Shaping a minibinder for the beta-2-syntrophin PH domain

Our starting design is a 63-residue minibinder with four helices, set against the PH domain of mouse beta-2-syntrophin. Nothing here is measured: every structure and every effect on binding is a model's prediction.

Target: EVKHIAWLAEQAKLDGGRQQWRPVLMAVTEKDLLLYDCMPWTRDAWASPCHSYPLVATRLVHSGSGCRSPSLGSDLTFATRTGSRQGIEMHLFRVETHRDLSTWTRILVQGCH

Starting design: SEEEDAFELMRAQNKIIEKIPIEALEKGDPSLGIKIIKEVAKETKNPFVKKYFEKQLKELEAQ

Predicted structure:
């Protein structure tokens, strides 16, 4: 059921416009993009993600894997957009390596259609 | 720095993920979690990451 799971960083916005990267566990299933703040070591913890974004309503809107400008530094981020009745949510994520970025990009492109 | 500590924590947490089959993680096994966190915490030199894992162990062992 889980297609890919790994820890990465999610952008958190602080007062004054400062950015902070906080660790999250991201899991992609057939239907959902799931985020957890802690490792879910019990079945109940697995059932209670901090966020659940349906893949059918989610799109990958940025990935640094297509970046061809190494002189600007590495872009190890990707961003998602999820639509709902409450509006649109945008989320920015960061990984450590280009290999990790490519893996998430492929998984999300395939999962979000 | 704060960013470096966050990324070292992410790296250590991914070592935990690498040590378990996904199927075992999905079923839930707090005893396996305690065992693996102890292993990774012993190998971790960063004090911030060690302190984080010590806190997680206390929470798991209290359940």

The binder's first helix lies across the target's strands, meeting Trp7, Ala9, Trp21 and Pro23 there, and forms salt bridges to target Arg94 and Glu96. Its second helix covers target Val2, Ile5 and Trp46, and all four helices gather around the target's loop residue Trp41. Each step mutates the baseline, meaning the best binder so far, and is judged against it.

1. Q: Binder Phe7 touches target Ala9, Trp21 and Arg94, binder Ile17 meets target Leu25 and Met39, and binder Gly33 grazes target Trp41. Do F7L, I17L, G33P and F53L strengthen or weaken the complex? A: They weaken the predicted complex greatly, so the baseline stays. Pro33 meets target Trp41, but binder Ile16 and Asp29 lose hold of that residue. Proline may distort the third helix.

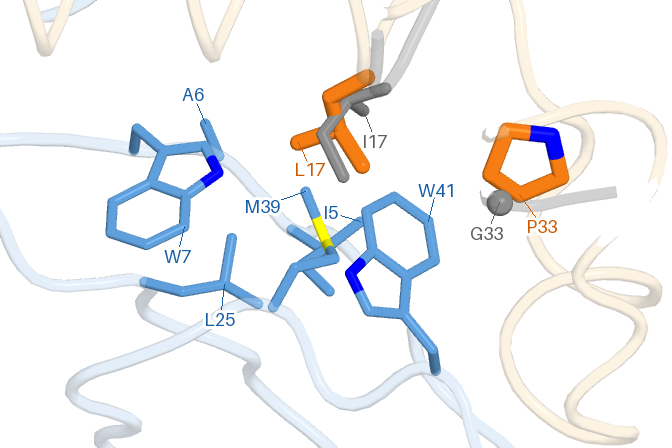
I17L and G33P near target Met39 and Trp41, with old side chains gray, new ones orange and target residues blue. The close-ups each come from a single predicted structure, whose polar contacts are dashed; the text goes by what most predictions agree on, which may be fewer bonds.

2. Q: Binder Arg11 pairs with target Glu96, while binder Gln13 and Asn14 lie against target Trp7, the asparagine hydrogen-bonding to its backbone. Should R11Y, Q13M, N14W and Y52V be avoided? A: As a set, yes; predicted binding drops sharply. The binder cannot be placed reliably, perhaps because tryptophan cannot reproduce the small amide's hydrogen bond.

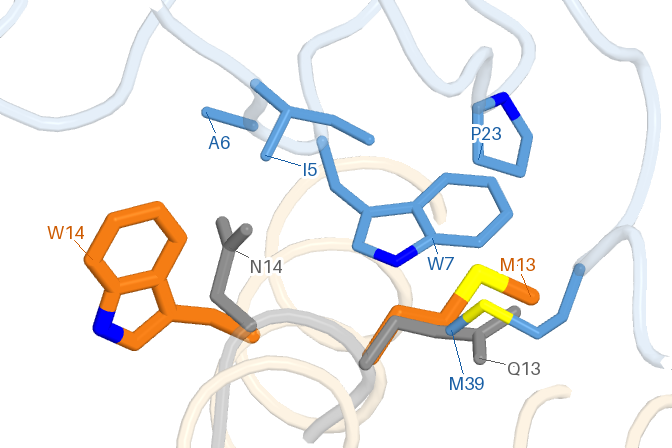
N14W and Q13M beside target Trp7, Pro23 and Met39.

3. Q: N14L, G28I and L60F replace that same asparagine, a glycine skimming target Trp41 to Arg43, and a leucine on target Trp41. Would this variant lose grip? A: Yes, its modelled grip loosens severely, and no dependable arrangement emerges. Leucine's side chain cannot hydrogen-bond, which again casts suspicion on position 14, though isoleucine could also strain the binder's loop.

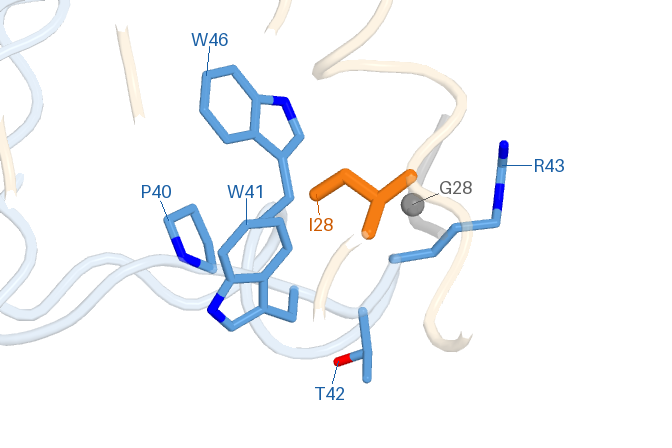
G28I near target Trp41, Thr42 and Arg43.

4. Q: E2A, Q13L and E26Q alter residues that respectively graze target Gln20, rest on target Trp7, and touch target Val2 and Trp46. Would dropping them mean missing a better binder? A: No, predicted binding is about the same, and they are not carried forward. Leu13 still covers target Trp7 and Gln26 still covers target Trp46, which probably preserves the useful packing.

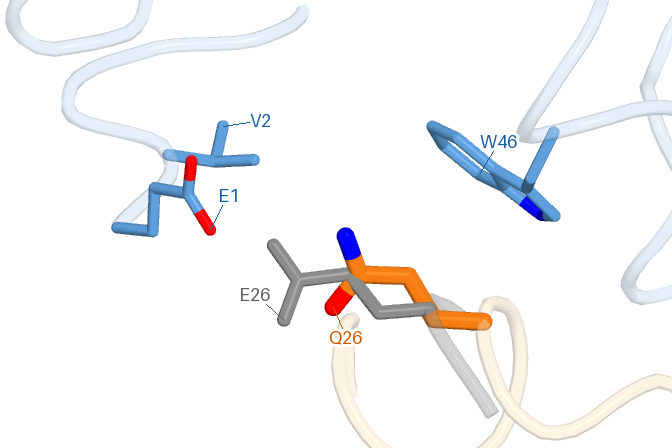
E26Q beside target Glu1, Val2 and Trp46.

5. Q: Do A6S, M10F, I22V and L25P strengthen or weaken the complex? The first two sites face the target's strands around Ala9 and Pro23. Binder Ile22 touches target Val2 and Ile5, and binder Leu25 nestles among target Met39, Trp41 and Trp46. A: The computed complex is much weaker. Phe10 trades target Ala9 for Trp7, Val22 hardly reaches the target, and Pro25 keeps only target Trp46, without the former backbone hydrogen bond. Thinner hydrophobic packing is a likely cause.

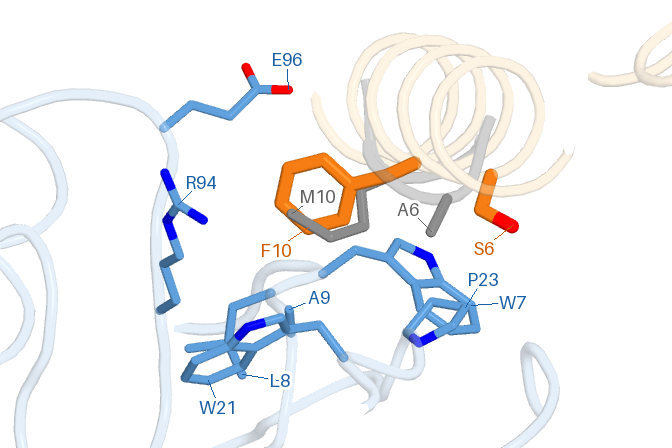
M10F and A6S among target Trp7, Ala9 and Pro23.

6. Q: Should I22W, P30T and Q56Y be avoided? Binder Ile22 sits on target Val2 and Ile5, while the other two only brush the target around Cys38 and Trp41. A: Yes, expected binding falls steeply. Trp22 adds target Trp46, yet binder Ile16 comes away from target Met39 and Trp41. The larger rings may shift how the binder sits.

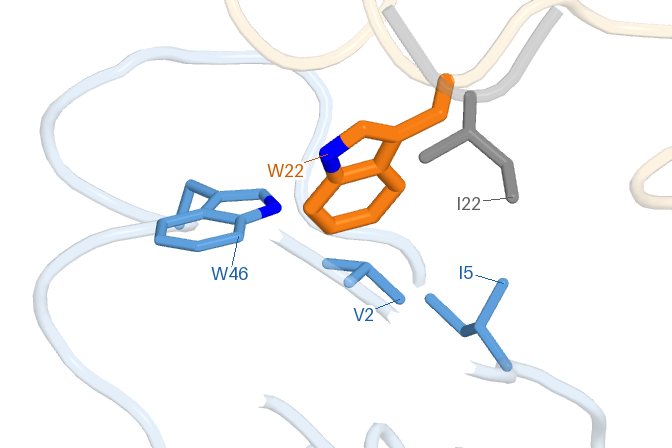
I22W with target Val2, Ile5 and Trp46.

7. Q: Binder Met10 lies on target Leu8, Ala9 and Glu96, binder Leu9 skims target Pro23, and binder Leu25 and Leu60 flank target Trp41. Would L9T, M10P, L25I and L60W loosen the grip? A: Yes, drastically, in the prediction. No trustworthy placement is found. Proline, lacking a backbone amide hydrogen, plausibly disrupts the first helix where it crosses the target.

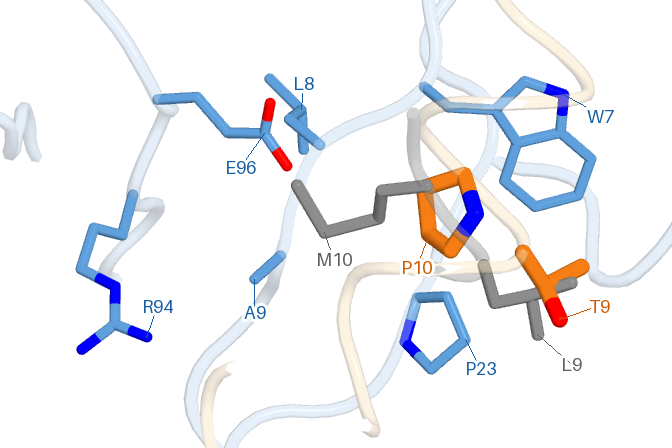
M10P and L9T near target Leu8, Ala9 and Pro23.

8. Q: Would passing over E2T, L9E, Y52F and L60F cost us a better binder? Of the old residues, only Leu60 makes a firm contact, with target Trp41. A: No, predicted binding declines heavily. Phe60 keeps that contact, and Glu9 meets target Pro23 as binder Ala6 leaves it. These modest changes do not explain the loss.

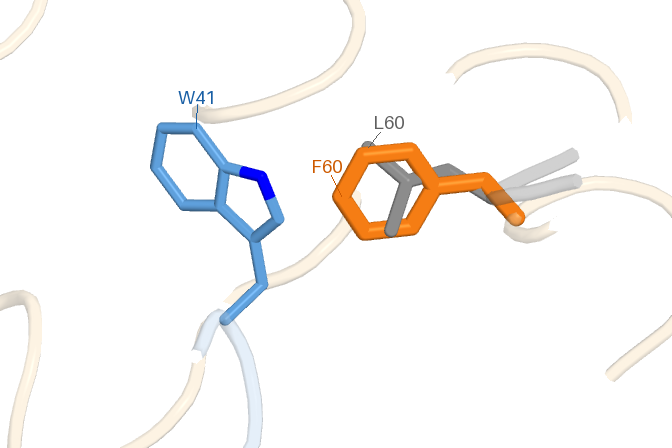
L60F beside target Trp41.

9. Q: L9K, R11E and I37N change residues that respectively brush target Pro23, pair with target Glu96 and lean on target Trp41. Do they strengthen or weaken the complex? A: Neither, by the model's estimate, so the baseline stands. Glu11 faces a like charge and Asn37 largely withdraws. New contacts, including binder Ile17 with target Ile5 and binder Ile36 with target Trp41, may compensate.

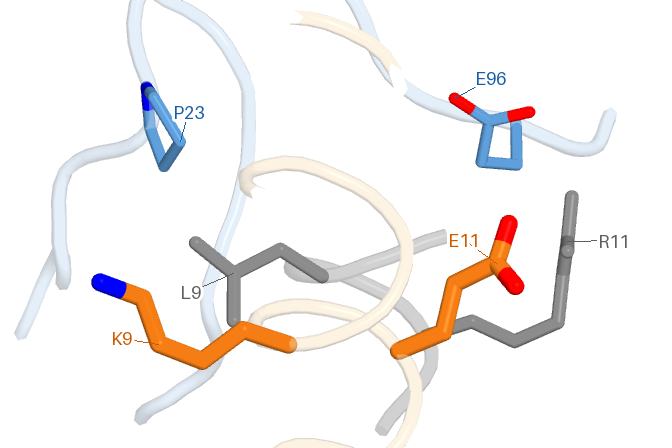
R11E and L9K with target Glu96 and Pro23.

10. Q: Should E3Y, Q13L, N14F and E26D be avoided? Binder Glu3 touches target Trp21 and pairs with target Arg94, positions 13 and 14 hold target Trp7, and position 26 meets target Val2 and Trp46. A: Yes, computed binding plunges, leaving the binder's position uncertain. Three different replacements of binder Asn14 now share this result, suggesting that its hydrogen bond anchors the helix, although none is tested alone.

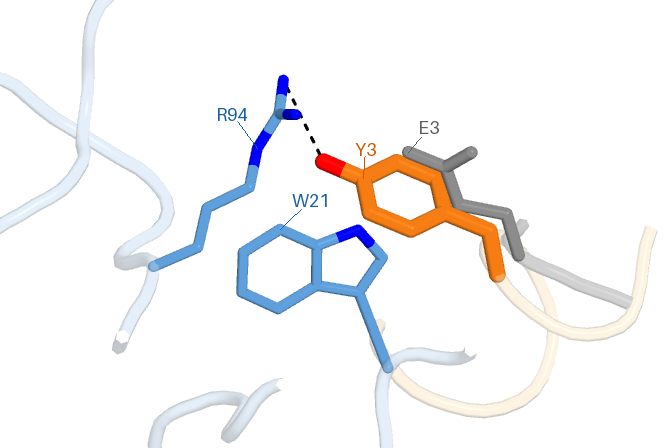
E3Y beside target Trp21 and Arg94.

11. Q: Binder Ile17 touches target Leu25 and Met39, binder Glu26 touches target Val2 and Trp46, and binder Lys27 grazes target Arg43. Would I17L, E26Q and K27A loosen the grip? A: No, the predicted grip tightens, and this variant becomes the baseline. Leu17 spreads over target Ile5, Ala6, Trp7 and Met39, Gln26 retains target Trp46, and the Ala27 backbone hydrogen-bonds to target Arg43. Broader packing and the new bond may both help, but step 1 shows that I17L guarantees nothing.

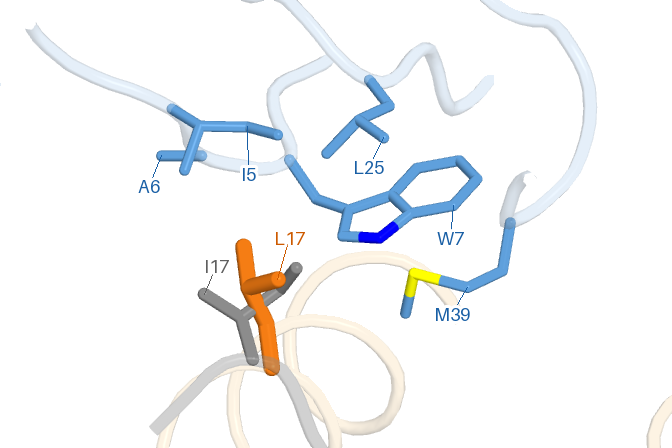
I17L among target Ile5, Ala6, Trp7, Leu25 and Met39.

12. Q: Binder Ile22 now rests on target Ile5, binder Gln13 on target Trp7, and binder Leu60 on target Trp41. Would skipping E8D, Q13M, I22L and L60M mean missing a better binder? A: No, modelled binding hardly changes, and we keep the baseline. Both methionines preserve the old contacts. Leu22 adds target Val2 and Trp46, but binder Ala27 loses its hydrogen bond, perhaps cancelling the gain.

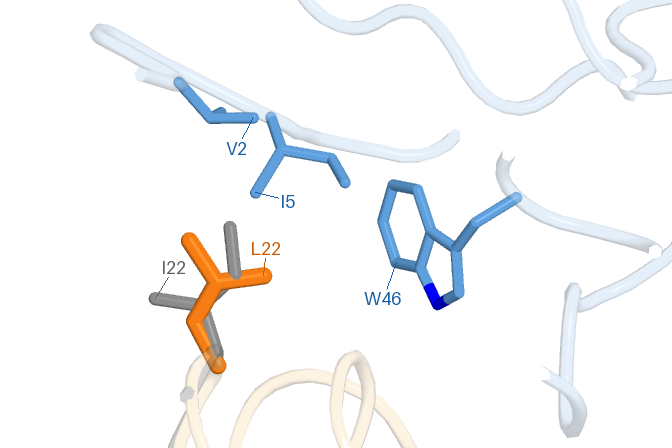
I22L with target Val2, Ile5 and Trp46.

13. Q: Binder Met10 spans target Trp7 to Ala9 and, like binder Arg11, touches target Glu96; binder Ile37 meets target Trp41. Do M10L, R11L, I37V and Y52W strengthen or weaken the complex? A: They are predicted to weaken it greatly. Leu11 makes no lasting contact, Leu10 misses target Ala9, and binder Phe7 leaves target Ala9 and Trp21. The first helix seems to sit less snugly on the strands.

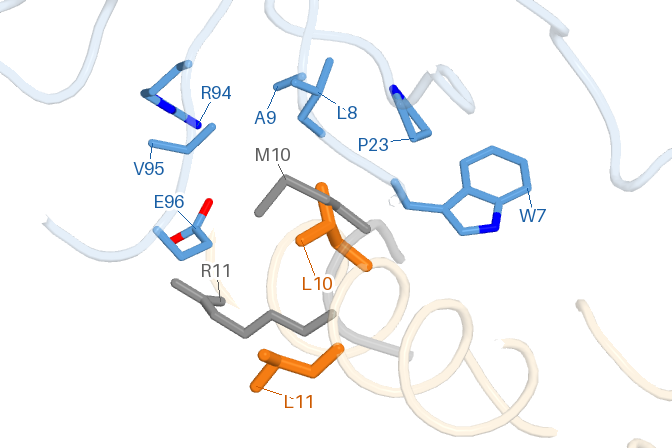
M10L and R11L near target Trp7, Ala9 and Glu96.

14. Q: Should E2K, A6L, F7H and P30V be avoided? In this baseline, binder Glu2 pairs with target Arg18 and binder Phe7 covers target Ala9, Trp21 and Arg94; the other two make glancing contacts. A: Not necessarily; the predicted effect is neutral, and the baseline holds. Lys2 loses the salt bridge, but Leu6 meets target Trp21 and Pro23, and His7 hydrogen-bonds to target Glu96. Gains and losses apparently balance.

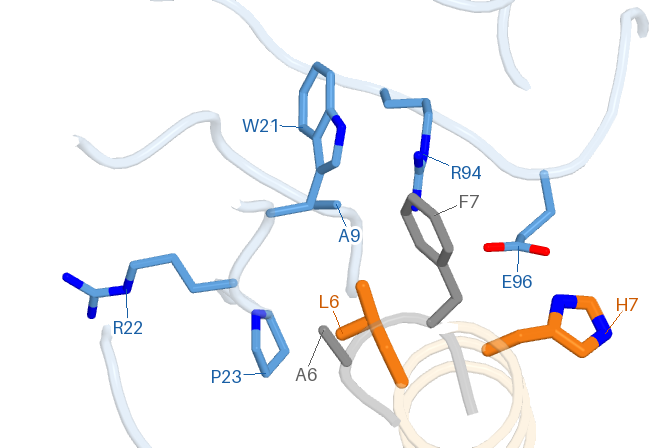
F7H and A6L among target Trp21, Pro23 and Glu96.

15. Q: Would a variant with M10F, L17Q, L60Y and Q63L lose grip? Binder Met10 and Leu17 together cover target Ile5 through Ala9, and binder Leu60 touches target Trp41. A: Yes, its expected grip is far looser, and the model settles on no reliable complex. A rigid ring at position 10 and a polar amide at position 17 probably suit this hydrophobic stretch poorly.

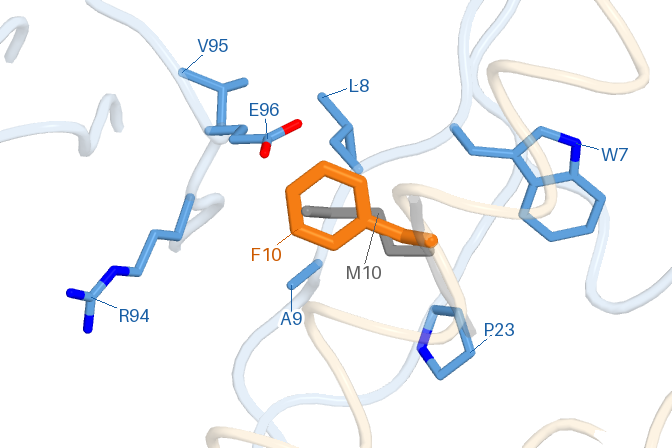
M10F near target Trp7, Leu8 and Ala9.

16. Q: E2H, Q13Y and L25Y replace the partner of target Arg18, a neighbour of target Trp7, and the leucine among target Met39, Trp41 and Trp46. Would leaving them out forfeit a better binder? A: No, computed binding is far poorer. Tyr13 reaches target Met39, while Tyr25 keeps its neighbours but loses the backbone hydrogen bond to target Trp46. Binder Ile16 lets go of target Met39 and Trp41, possibly crowded out by the rings.

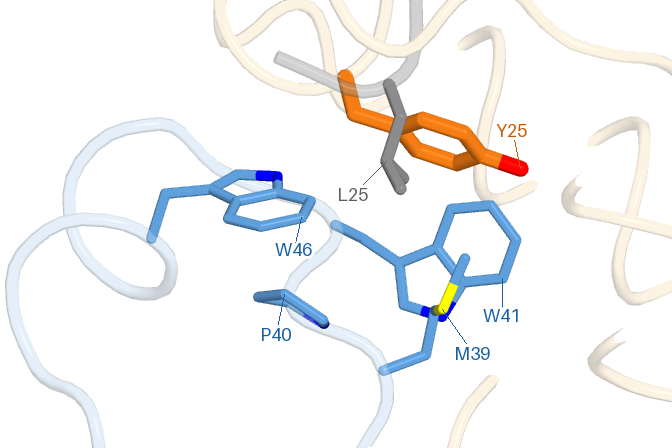
L25Y among target Met39, Trp41 and Trp46.

17. Q: Do E2A, Q13L and I37V, at sites touching target Arg18, Trp7 and Trp41 respectively, strengthen or weaken the complex? A: Neither; predicted binding is similar, so the baseline is unchanged. Leu13 and Val37 keep their partners, and binder Leu32 and Ile36 join in around target Trp41. The salt bridge lost at position 2 appears dispensable or easily offset.

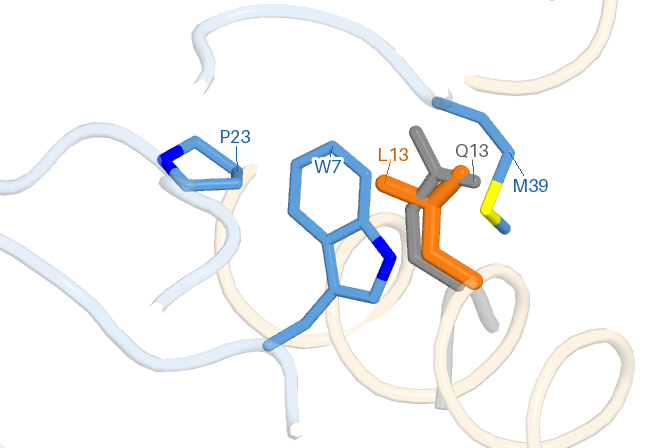
Q13L beside target Trp7, Pro23 and Met39.

18. Q: Should F7R, M10I, I22L and G33S be avoided? Binder Phe7 and Met10 cover the strands around target Ala9, binder Ile22 touches target Ile5, and binder Gly33 skims target Trp41. A: No, they boost predicted binding and give us a new baseline. Ile10 holds target Trp7, Leu8, Ala9 and Pro23, while Leu22 adds target Val2 and Trp46. Ser33 settles against target Trp41, which gains a hydrogen bond from binder Gln56. This fit may outweigh placing Arg7 near the like-charged target Arg94, though no single mutation can take the credit.

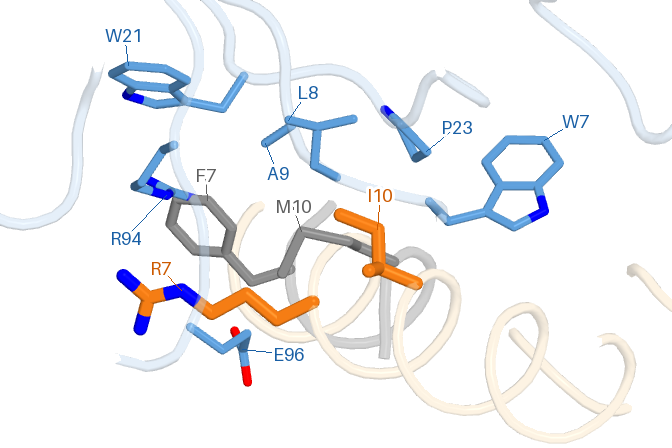
M10I and F7R among target Trp7, Ala9, Pro23 and Arg94.

19. Q: Binder Ala6 touches target Pro23, binder Ile10 covers target Trp7 to Ala9 and Pro23, and binder Gln56 hydrogen-bonds to target Trp41. Would A6Y, I10W and Q56W loosen the grip? A: Yes, the modelled grip loosens greatly. Trp10 leaves target Trp7 and Pro23 for Arg94 through Glu96, Trp56 offers packing without the hydrogen bond, and binder Ile16 again loses its contacts. Excess bulk is the likely trouble.

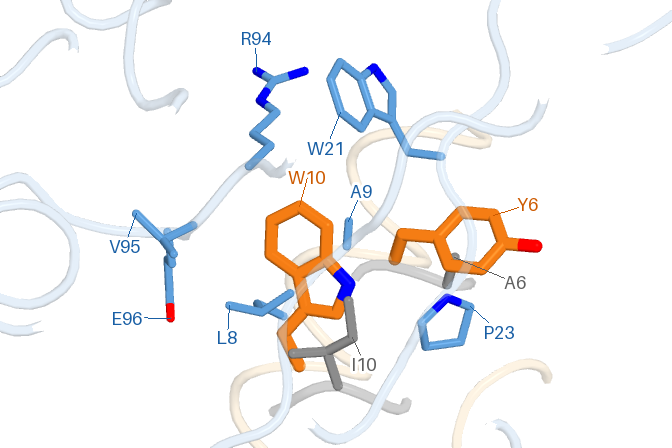
I10W and A6Y near target Ala9, Pro23 and Arg94.

The best design overall comes from step 18. It carries I17L, E26Q and K27A together with F7R, M10I, I22L and G33S. It is predicted to bind far better than the start, and its interface is modelled with confidence.

Final design: SEEEDARELIRAQNKILEKIPLEALQAGDPSLSIKIIKEVAKETKNPFVKKYFEKQLKELEAQ

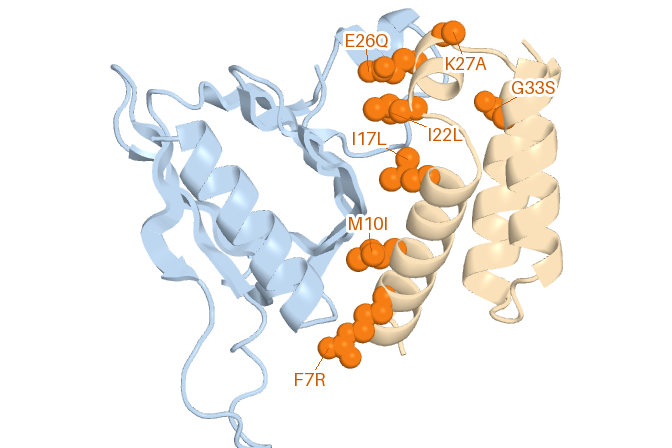
The final complex, with the target pale blue, the binder pale orange and side chains that differ from the start as orange spheres.

So what does this target want? Along its strands, the predictions favor binder Asn14 for hydrogen-bonding to the backbone of target Trp7, flanked by medium-sized hydrophobic residues, binder Ile10 and Leu17. In the second helix they favor Leu22 and Leu25 against target Trp46, with backbone hydrogen bonds from binder Leu25 to that tryptophan and from binder Ala27 to target Arg43. Around target Trp41 they favor a close collar of binder residues: aliphatic Ile16, Leu25, Ile37 and Leu60, small Ser33 and hydrogen-bonding Gln56. Binder positions 2, 7, 11 and 13 look more forgiving, and salt bridges seem to matter less than packing.

The predictions argue against replacing binder Asn14, introducing proline into the contacting helices, putting large rings at binder positions 10, 22 or 25, or pulling binder Ile16 away from the target. Because the mutations always come in groups, each of these preferences remains an inference.